# Redesigning a minibinder against a nuclear transport factor 2 family protein

The target is a nuclear transport factor 2 family protein from Flavobacteriaceae.

Target sequence: MLGCQQSSIESVDTSAGFILDGPNKNSNYALGSNQAAELAVSFSNAFVNKDYNFMSKENFRDSMFFYPEKGLEKLVFDLDTGISLIKSMHAPYDSITRTIEEVIPLIPSYDNTLNKIMLSFTENRYTKDGSIETYRFFEQHYIQDNKIIGVRKWVQSE

Starting binder sequence: MVRLPKAEGDEEFVLRLRIEDGGESYDVVVVIVRFNANSRRVRLVIYDAPGDDEPLIEELDVTQTRGFSFDDILRLIQEIVREARRRR

This is the structural model for those sequences.
Amino acid sequence: MLGCQQSSIESVDTSAGFILDGPNKNSNYALGSNQAAELAVSFSNAFVNKDYNFMSKENFRDSMFFYPEKGLEKLVFDLDTGISLIKSMHAPYDSITRTIEEVIPLIPSYDNTLNKIMLSFTENRYTKDGSIETYRFFEQHYIQDNKIIGVRKWVQSE
Amino acid sequence: MVRLPKAEGDEEFVLRLRIEDGGESYDVVVVIVRFNANSRRVRLVIYDAPGDDEPLIEELDVTQTRGFSFDDILRLIQEIVREARRRR
Repeated sequence: MLGCQQSSIESVDTSAGFILDGPNKNSNYALGSNQAAELAVSFSNAFVNKDYNFMSKENFRDSMFFYPEKGLEKLVFDLDTGISLIKSMHAPYDSITRTIEEVIPLIPSYDNTLNKIMLSFTENRYTKDGSIETYRFFEQHYIQDNKIIGVRKWVQSE
Repeated sequence: MVRLPKAEGDEEFVLRLRIEDGGESYDVVVVIVRFNANSRRVRLVIYDAPGDDEPLIEELDVTQTRGFSFDDILRLIQEIVREARRRR
């Protein structure tokens, strides 16, 4: 009788949500790693600061994926292409800045080695004619083994 | 792979992409993105198969497209590749 006390205490549910559709339907989330969340923030800062030394095999998997905005297919590429993509994103502008708003790390039950980092920010792009383009982003950064393995993004222009 | 001559002022970025398209077979796509800071034009030179020496070429004038983003370039790359595959 006395050996059952711990089981009743362990009934507290700490799930952070659930997946309702797709191949991982019926999976849920637990709170993830703040270390993984900090890596995602560091990448966002490296992007705006053009810190290509951050774009290394220490911080990134050899093969990465990117889900661009709605209606576009998944891209898979190596680190050199990832660097070229970021340079291409900067090329039309004088500068890009970000104000990071929220960062939430989650671990899905379908893969407990994966951290999905929910990252929201406002991005300003400064064009050469002096105008400012403003976008609101929501991104999922996929982090595994302390390395960024992919990103999915959504954007709302203003 | 045959490369087109660069114009004065061009910056060139080479992308080696695999596009995963709803269960279709994967292809390696080599995209040469040329951006000219003087004219604000983007030229895409796309090789959508290994050993392909007849690239697909597309040009954008970004000075006429307010709010132009890199996702617009990615959209165009994927549409061009998808159309080329349909033609085969």

All structures and binding effects here are computed predictions, not measurements.

## Round 1: F35Y+Q78M

Binder F35, on the second strand, rests against target A91. Q78, on the binder's helix, touches target E73 and hydrogen-bonds to its backbone. With F35Y+Q78M, the binder likely ranks alongside the starting design, which remains the parent sequence.

Y35 adds target P92, while M78 loses the hydrogen bond but reaches target L75. Extra packing may offset the lost bond.

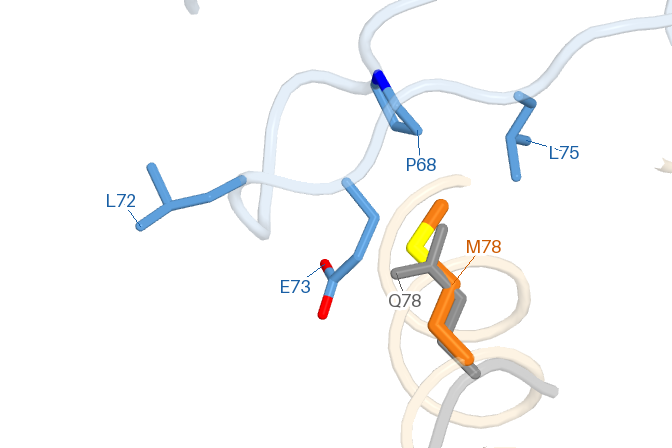
Q78M, with the old side chain in gray, the new one in orange, and target P68, L72, E73 and L75 in blue. Only one of the repeated predictions is pictured each time, with dashes for its possible hydrogen bonds; the text follows the consensus of the predictions, so the two can differ.

## Round 2: R66A+S69T

In a binder loop, R66 has no stable target partner and S69 grazes target R125. The variant's predicted affinity is far higher, and it becomes the parent sequence.

A66 meets target E133 and makes a backbone hydrogen bond to target Y135, while T69 makes only glancing contacts. Binder R40 gains a salt bridge to E133. Removing a bulky arginine may let the loop settle closer, though either change could be responsible.

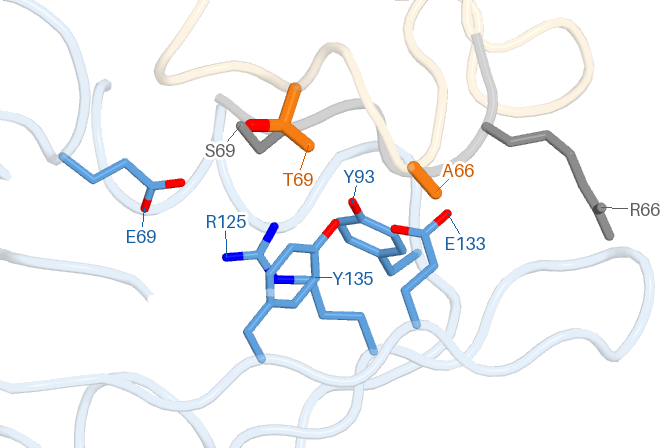
R66A+S69T beside target E69, Y93, R125, E133 and Y135.

## Round 3: V14Y+Q64N

Binder V14, on the first strand, makes a backbone hydrogen bond to target S84, and loop residue Q64 brushes target P92. The predicted effect on binding is strongly unfavorable, so the pair is dropped.

Y14 keeps its bond, but N64 has no lasting contact, and binder R40 and A66 both release target E133. Loosening that patch may explain the decline.

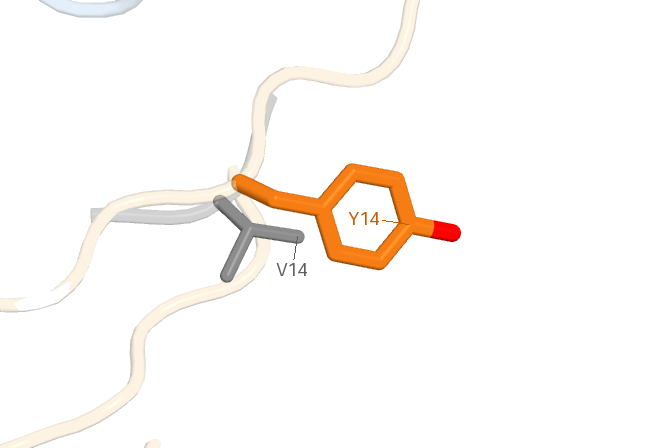
V14Y, with no target residue near enough to draw.

## Round 4: V2K

V2 sits in a loop at the binder's N-terminus, without a regular target contact. The V2K change is predicted to hurt binding and is discarded.

K2 finds no partner either. Binder D72 and R75 lose contact with target K70, but nothing clearly links those losses to the lysine.

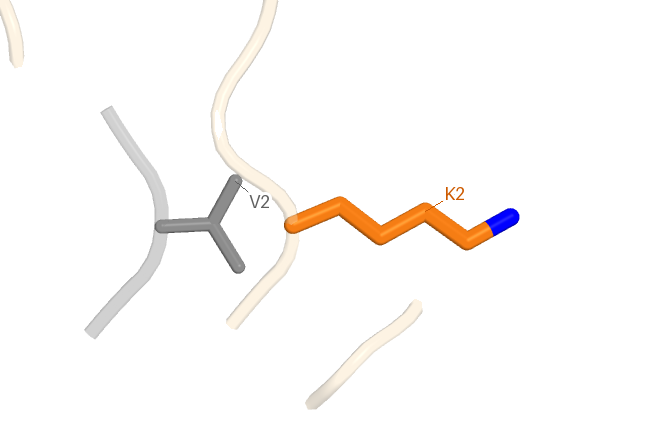
V2K, with no target residue within drawing range.

## Round 5: R18F+F70H

Binder R18, on the first strand, lies against target V76 and pairs with it backbone to backbone. F70, on the binder's helix, touches target S88. With R18F+F70H, the binder likely ranks far below the parent sequence, which stays.

F18 preserves the pairing, while H70 meets target L85 and M89. A polar histidine may suit these greasy neighbors poorly, although F18 could also contribute.

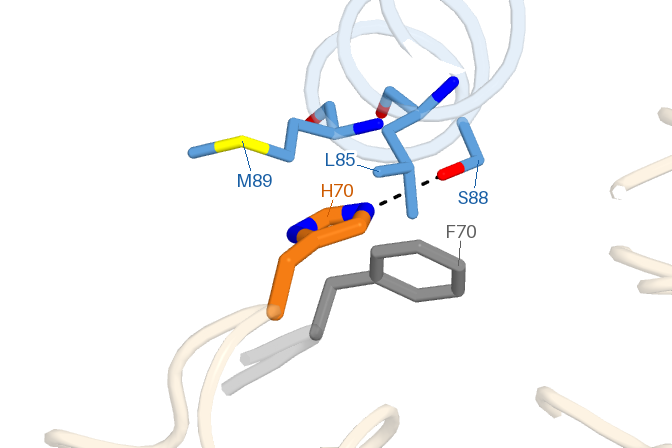
F70H near target L85, S88 and M89, with the old binder overlaid on the new pose.

## Round 6: R40N

Binder loop residue R40 hydrogen-bonds to target Y93 and forms a salt bridge with target E133. The R40N variant has far lower predicted affinity, so arginine stays.

N40 holds neither partner, and binder A66 also loses E133. Asparagine probably lacks both the reach and the positive charge to secure this patch.

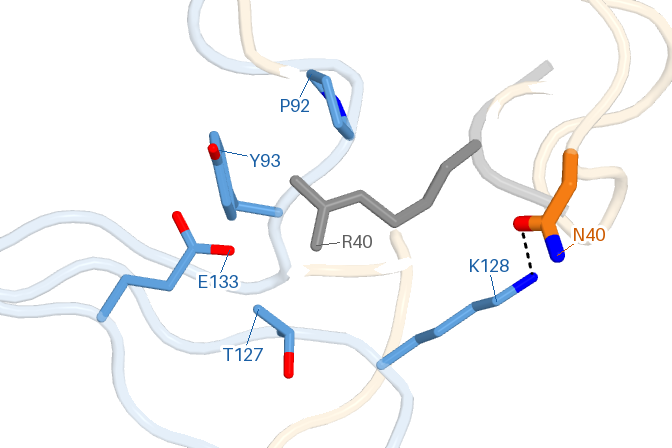
R40N with target P92, Y93, T127, K128 and E133.

## Round 7: F13E+Q78K

On the binder's first strand, F13 lies against target K87 and S88. Binder Q78 hydrogen-bonds to target E73's backbone and touches target L75. The computed effect on binding is strongly unfavorable, and neither change is kept.

The binder shifts position, with E13 disengaged and K78 only skimming target G71 and E73. Losing the ring against the target helix, the glutamine's hydrogen bond, or both could be the cause.

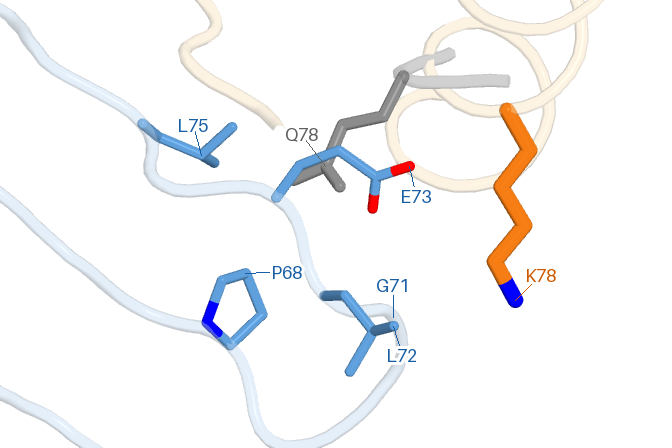
Q78K among target P68, G71, L72, E73 and L75.

## Round 8: S39P

S39, in a binder loop, has no consistent contact with the target. The S39P change is predicted to help binding and joins the parent sequence.

P39 rests against target K128. Binder R34 now engages target S88 and A91, which binder F35 gives up. Proline restricts the backbone and may hold the loop in a shape that fits this surface.

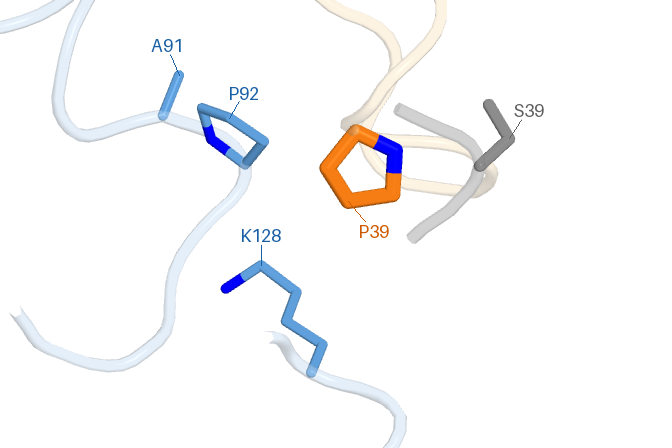
S39P near target A91, P92 and K128, with the old binder overlaid on the new pose.

## Round 9: R18Y+R75E

Binder R18 pairs with target V76. R75, on the binder's helix, touches target K70 and G71 and hydrogen-bonds to K70's backbone. With R18Y+R75E, the binder likely ranks far below the parent sequence, so both are dropped.

Y18 keeps the pairing, while E75 touches target L72 instead. Glutamate cannot donate arginine's hydrogen bond and may be repelled by the acidic target loop. An aromatic residue at binder position 18 also remains a suspect.

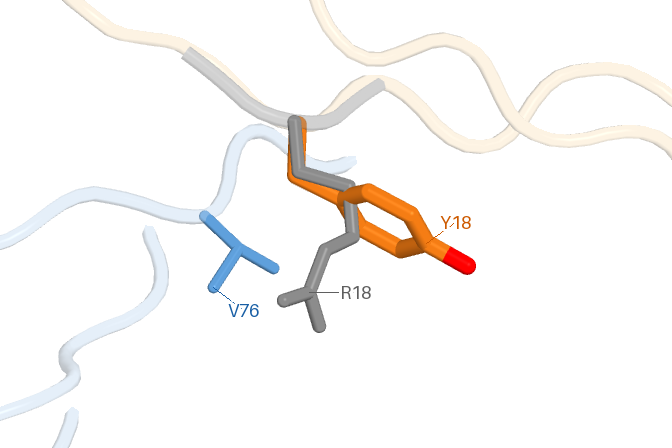
R18Y beside target V76.

## Round 10: L15D+D71N

On the binder's first strand, L15 nestles against target T81, S84 and L85. Binder helix residue D71 touches target P68 and E69, hydrogen-bonds to E69's backbone and forms a salt bridge with target K153. The variant's predicted affinity is far lower, and it is set aside.

The binder cannot be placed reliably, leaving no contacts to interpret. Burying aspartate in place of leucine is plausibly costly, but N71's share is unknown.

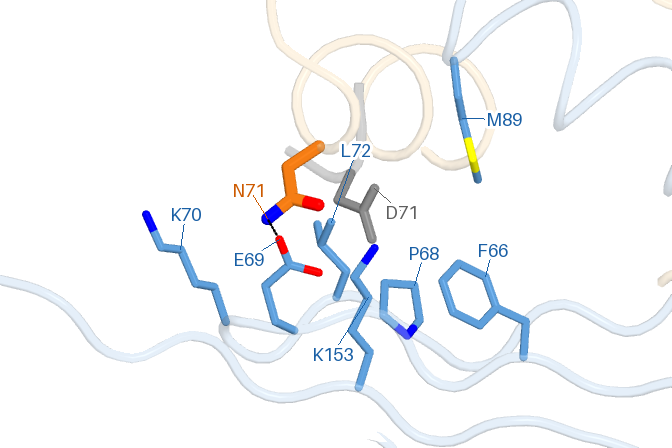
D71N with target residues including P68, E69 and K153.

## Round 11: V14H+Q78L

Binder V14 now only brushes target T81 and S84, while binder Q78 still holds target E73 and L75. The predicted effect on binding is unfavorable, and the parent sequence stands.

H14 stays as peripheral as valine. L78 touches E73 but loses L75 and the hydrogen bond, whereas methionine in round 1 reached L75. That difference may matter, though H14 cannot be excluded.

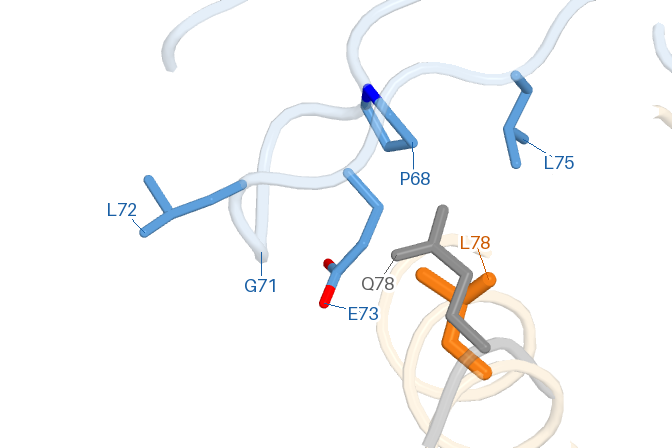
Q78L among target P68, G71, L72, E73 and L75.

## Round 12: R16L+P39E

Binder R16, on the first strand, makes a backbone hydrogen bond to target T81, and binder P39 touches target K128. Together, the changes are predicted to hurt binding badly and are discarded.

L16 retains the bond, but E39 disengages, and binder R34's contacts and R40's salt bridge disappear. This fits the idea that proline organizes the loop, without isolating its role.

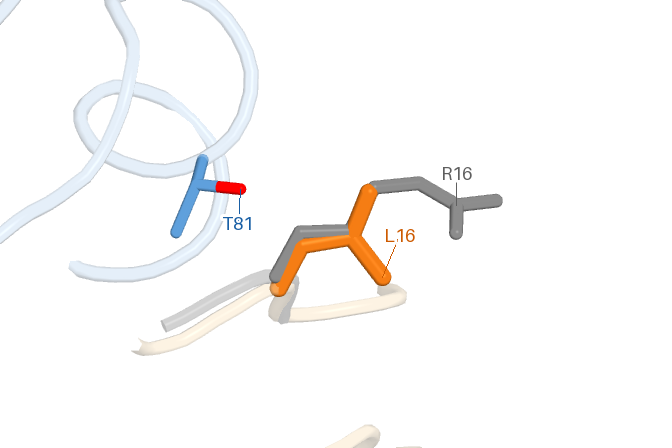
R16L beside target T81.

## Round 13: R34E

From the binder's second strand, R34 hydrogen-bonds to target S88's backbone and leans on target A91. With R34E, the binder likely ranks far below the parent sequence, so arginine stays.

E34 has no stable partner, and binder P39 and A66 lose their packing too. The shorter, negative side chain cannot donate a hydrogen bond to a backbone carbonyl, which probably loosens this region.

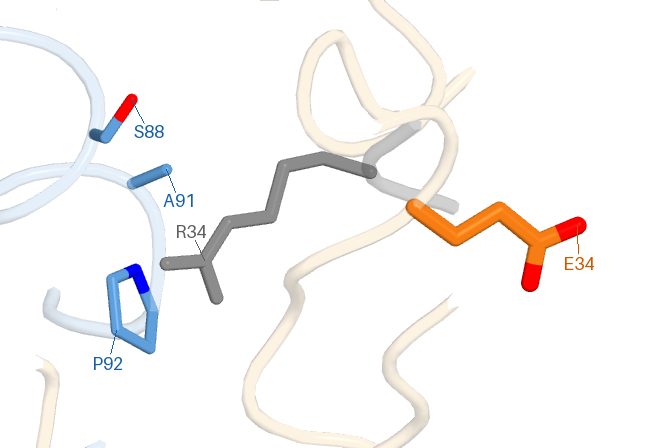
R34E with target S88, A91 and P92.

## Round 14: R18T

Binder R18 lies against target V76, their backbones hydrogen-bonded. The R18T variant has similar predicted affinity, and the parent sequence is unchanged.

T18 makes the same contacts. Threonine suits strands, and the backbone pairing apparently has no need for arginine's length or charge.

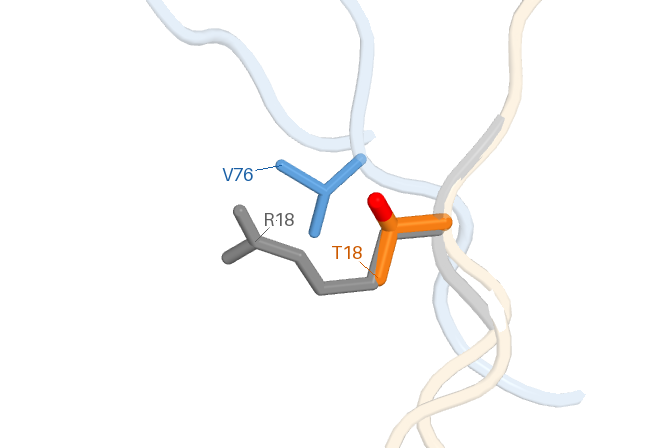
R18T beside target V76.

## Round 15: F13N+L15K

Binder F13 touches target S84 and K87, while binder L15 sits against T81, S84 and L85 on the same target helix. The computed effect on binding is strongly unfavorable, so neither change carries forward.

No trustworthy arrangement of the complex emerges. Both variants with a charge at binder position 15 end this way, suggesting a need for hydrophobic packing, although each includes another change.

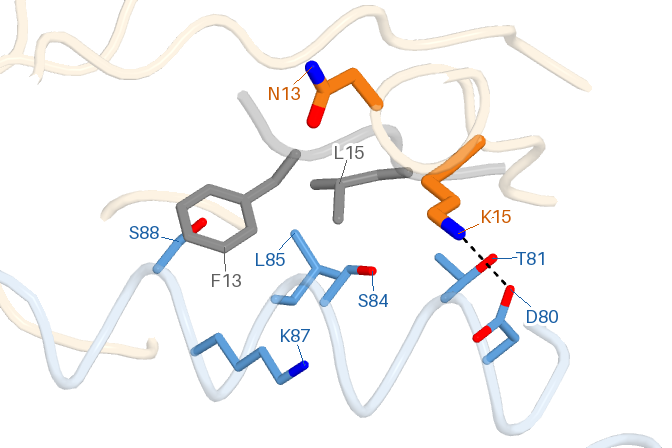
F13N+L15K with target D80, T81, S84, L85, K87 and S88.

## Round 16: Q64E+D71H

Binder Q64 grazes target P92. Binder D71 forms a salt bridge with target K153 but also sits against the negatively charged target E69. The Q64E+D71H pair is predicted to help binding and enters the parent sequence.

E64 remains marginal. H71 keeps the hydrogen bond to E69's backbone and adds contact with target K70 and L72. Relief of charge repulsion may outweigh the lost salt bridge, though neither change is tested alone.

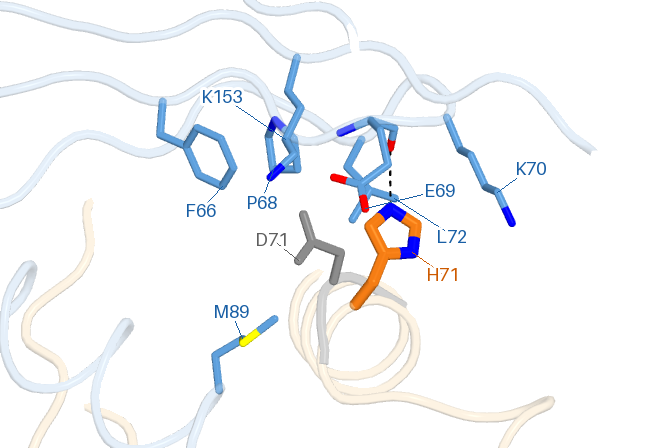
D71H with target residues including E69, K70, L72 and K153.

## Round 17: R18T+Q78A

Binder R18 pairs with target V76, and binder Q78 hydrogen-bonds to target E73's backbone. With R18T+Q78A, the binder likely ranks far below the parent sequence, which is retained.

T18 keeps the backbone pairing but loses its packing against V76, and A78 no longer holds the target. Since R18T alone is about neutral in an earlier parent, shortening Q78 is the likelier cause.

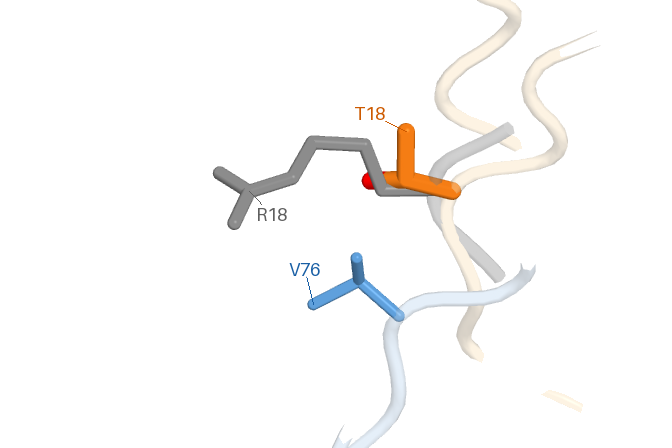
R18T next to target V76.

## The resulting design

The best design carries S39P+Q64E+R66A+S69T+D71H. It is predicted to bind far better than the starting design, with a confidently modelled interface.

Final sequence: MVRLPKAEGDEEFVLRLRIEDGGESYDVVVVIVRFNANPRRVRLVIYDAPGDDEPLIEELDVTETAGFTFHDILRLIQEIVREARRRR

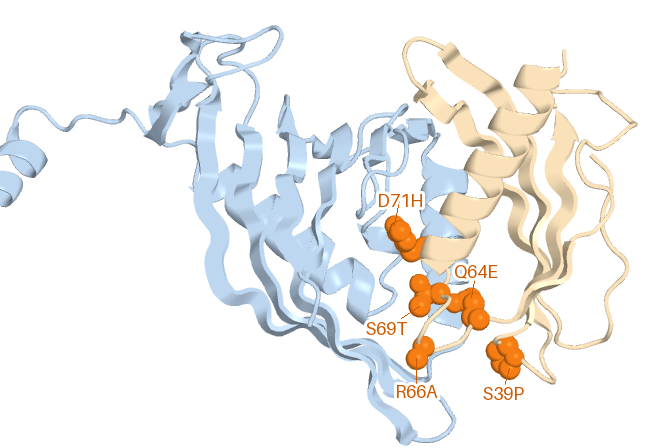
The final complex, with the target in pale blue, the binder in pale orange and the changed side chains as orange spheres.

## What this target wants from a binder

The predictions favor a binder strand that pairs with target K74 and V76 through the backbones of E20 and R18. Arginine or threonine can serve at position 18, while aromatics there appear only in pairs that fare poorly. Against the target helix, the predictions favor hydrophobic side chains at binder F13, L15 and F70. Every pair of changes that makes any of them polar or charged ranks far lower.

Nearby, the favored binder has arginine at 34 for target S88's backbone, arginine at 40 for target E133, and proline at 39. Glutamate at 34 and asparagine at 40 are each predicted to be very costly. Binder A66 and T69 are favored as a pair.

Facing the target loop around E69 and E73, the predictions lean away from acidic residues on the binder's helix: H71 is favored over aspartate and R75 over glutamate, though both comparisons involve a second change. At binder position 78, they favor keeping glutamine for its hydrogen bond to the target backbone. Methionine appears tolerable there, while the paired changes suggest avoiding leucine, lysine and alanine.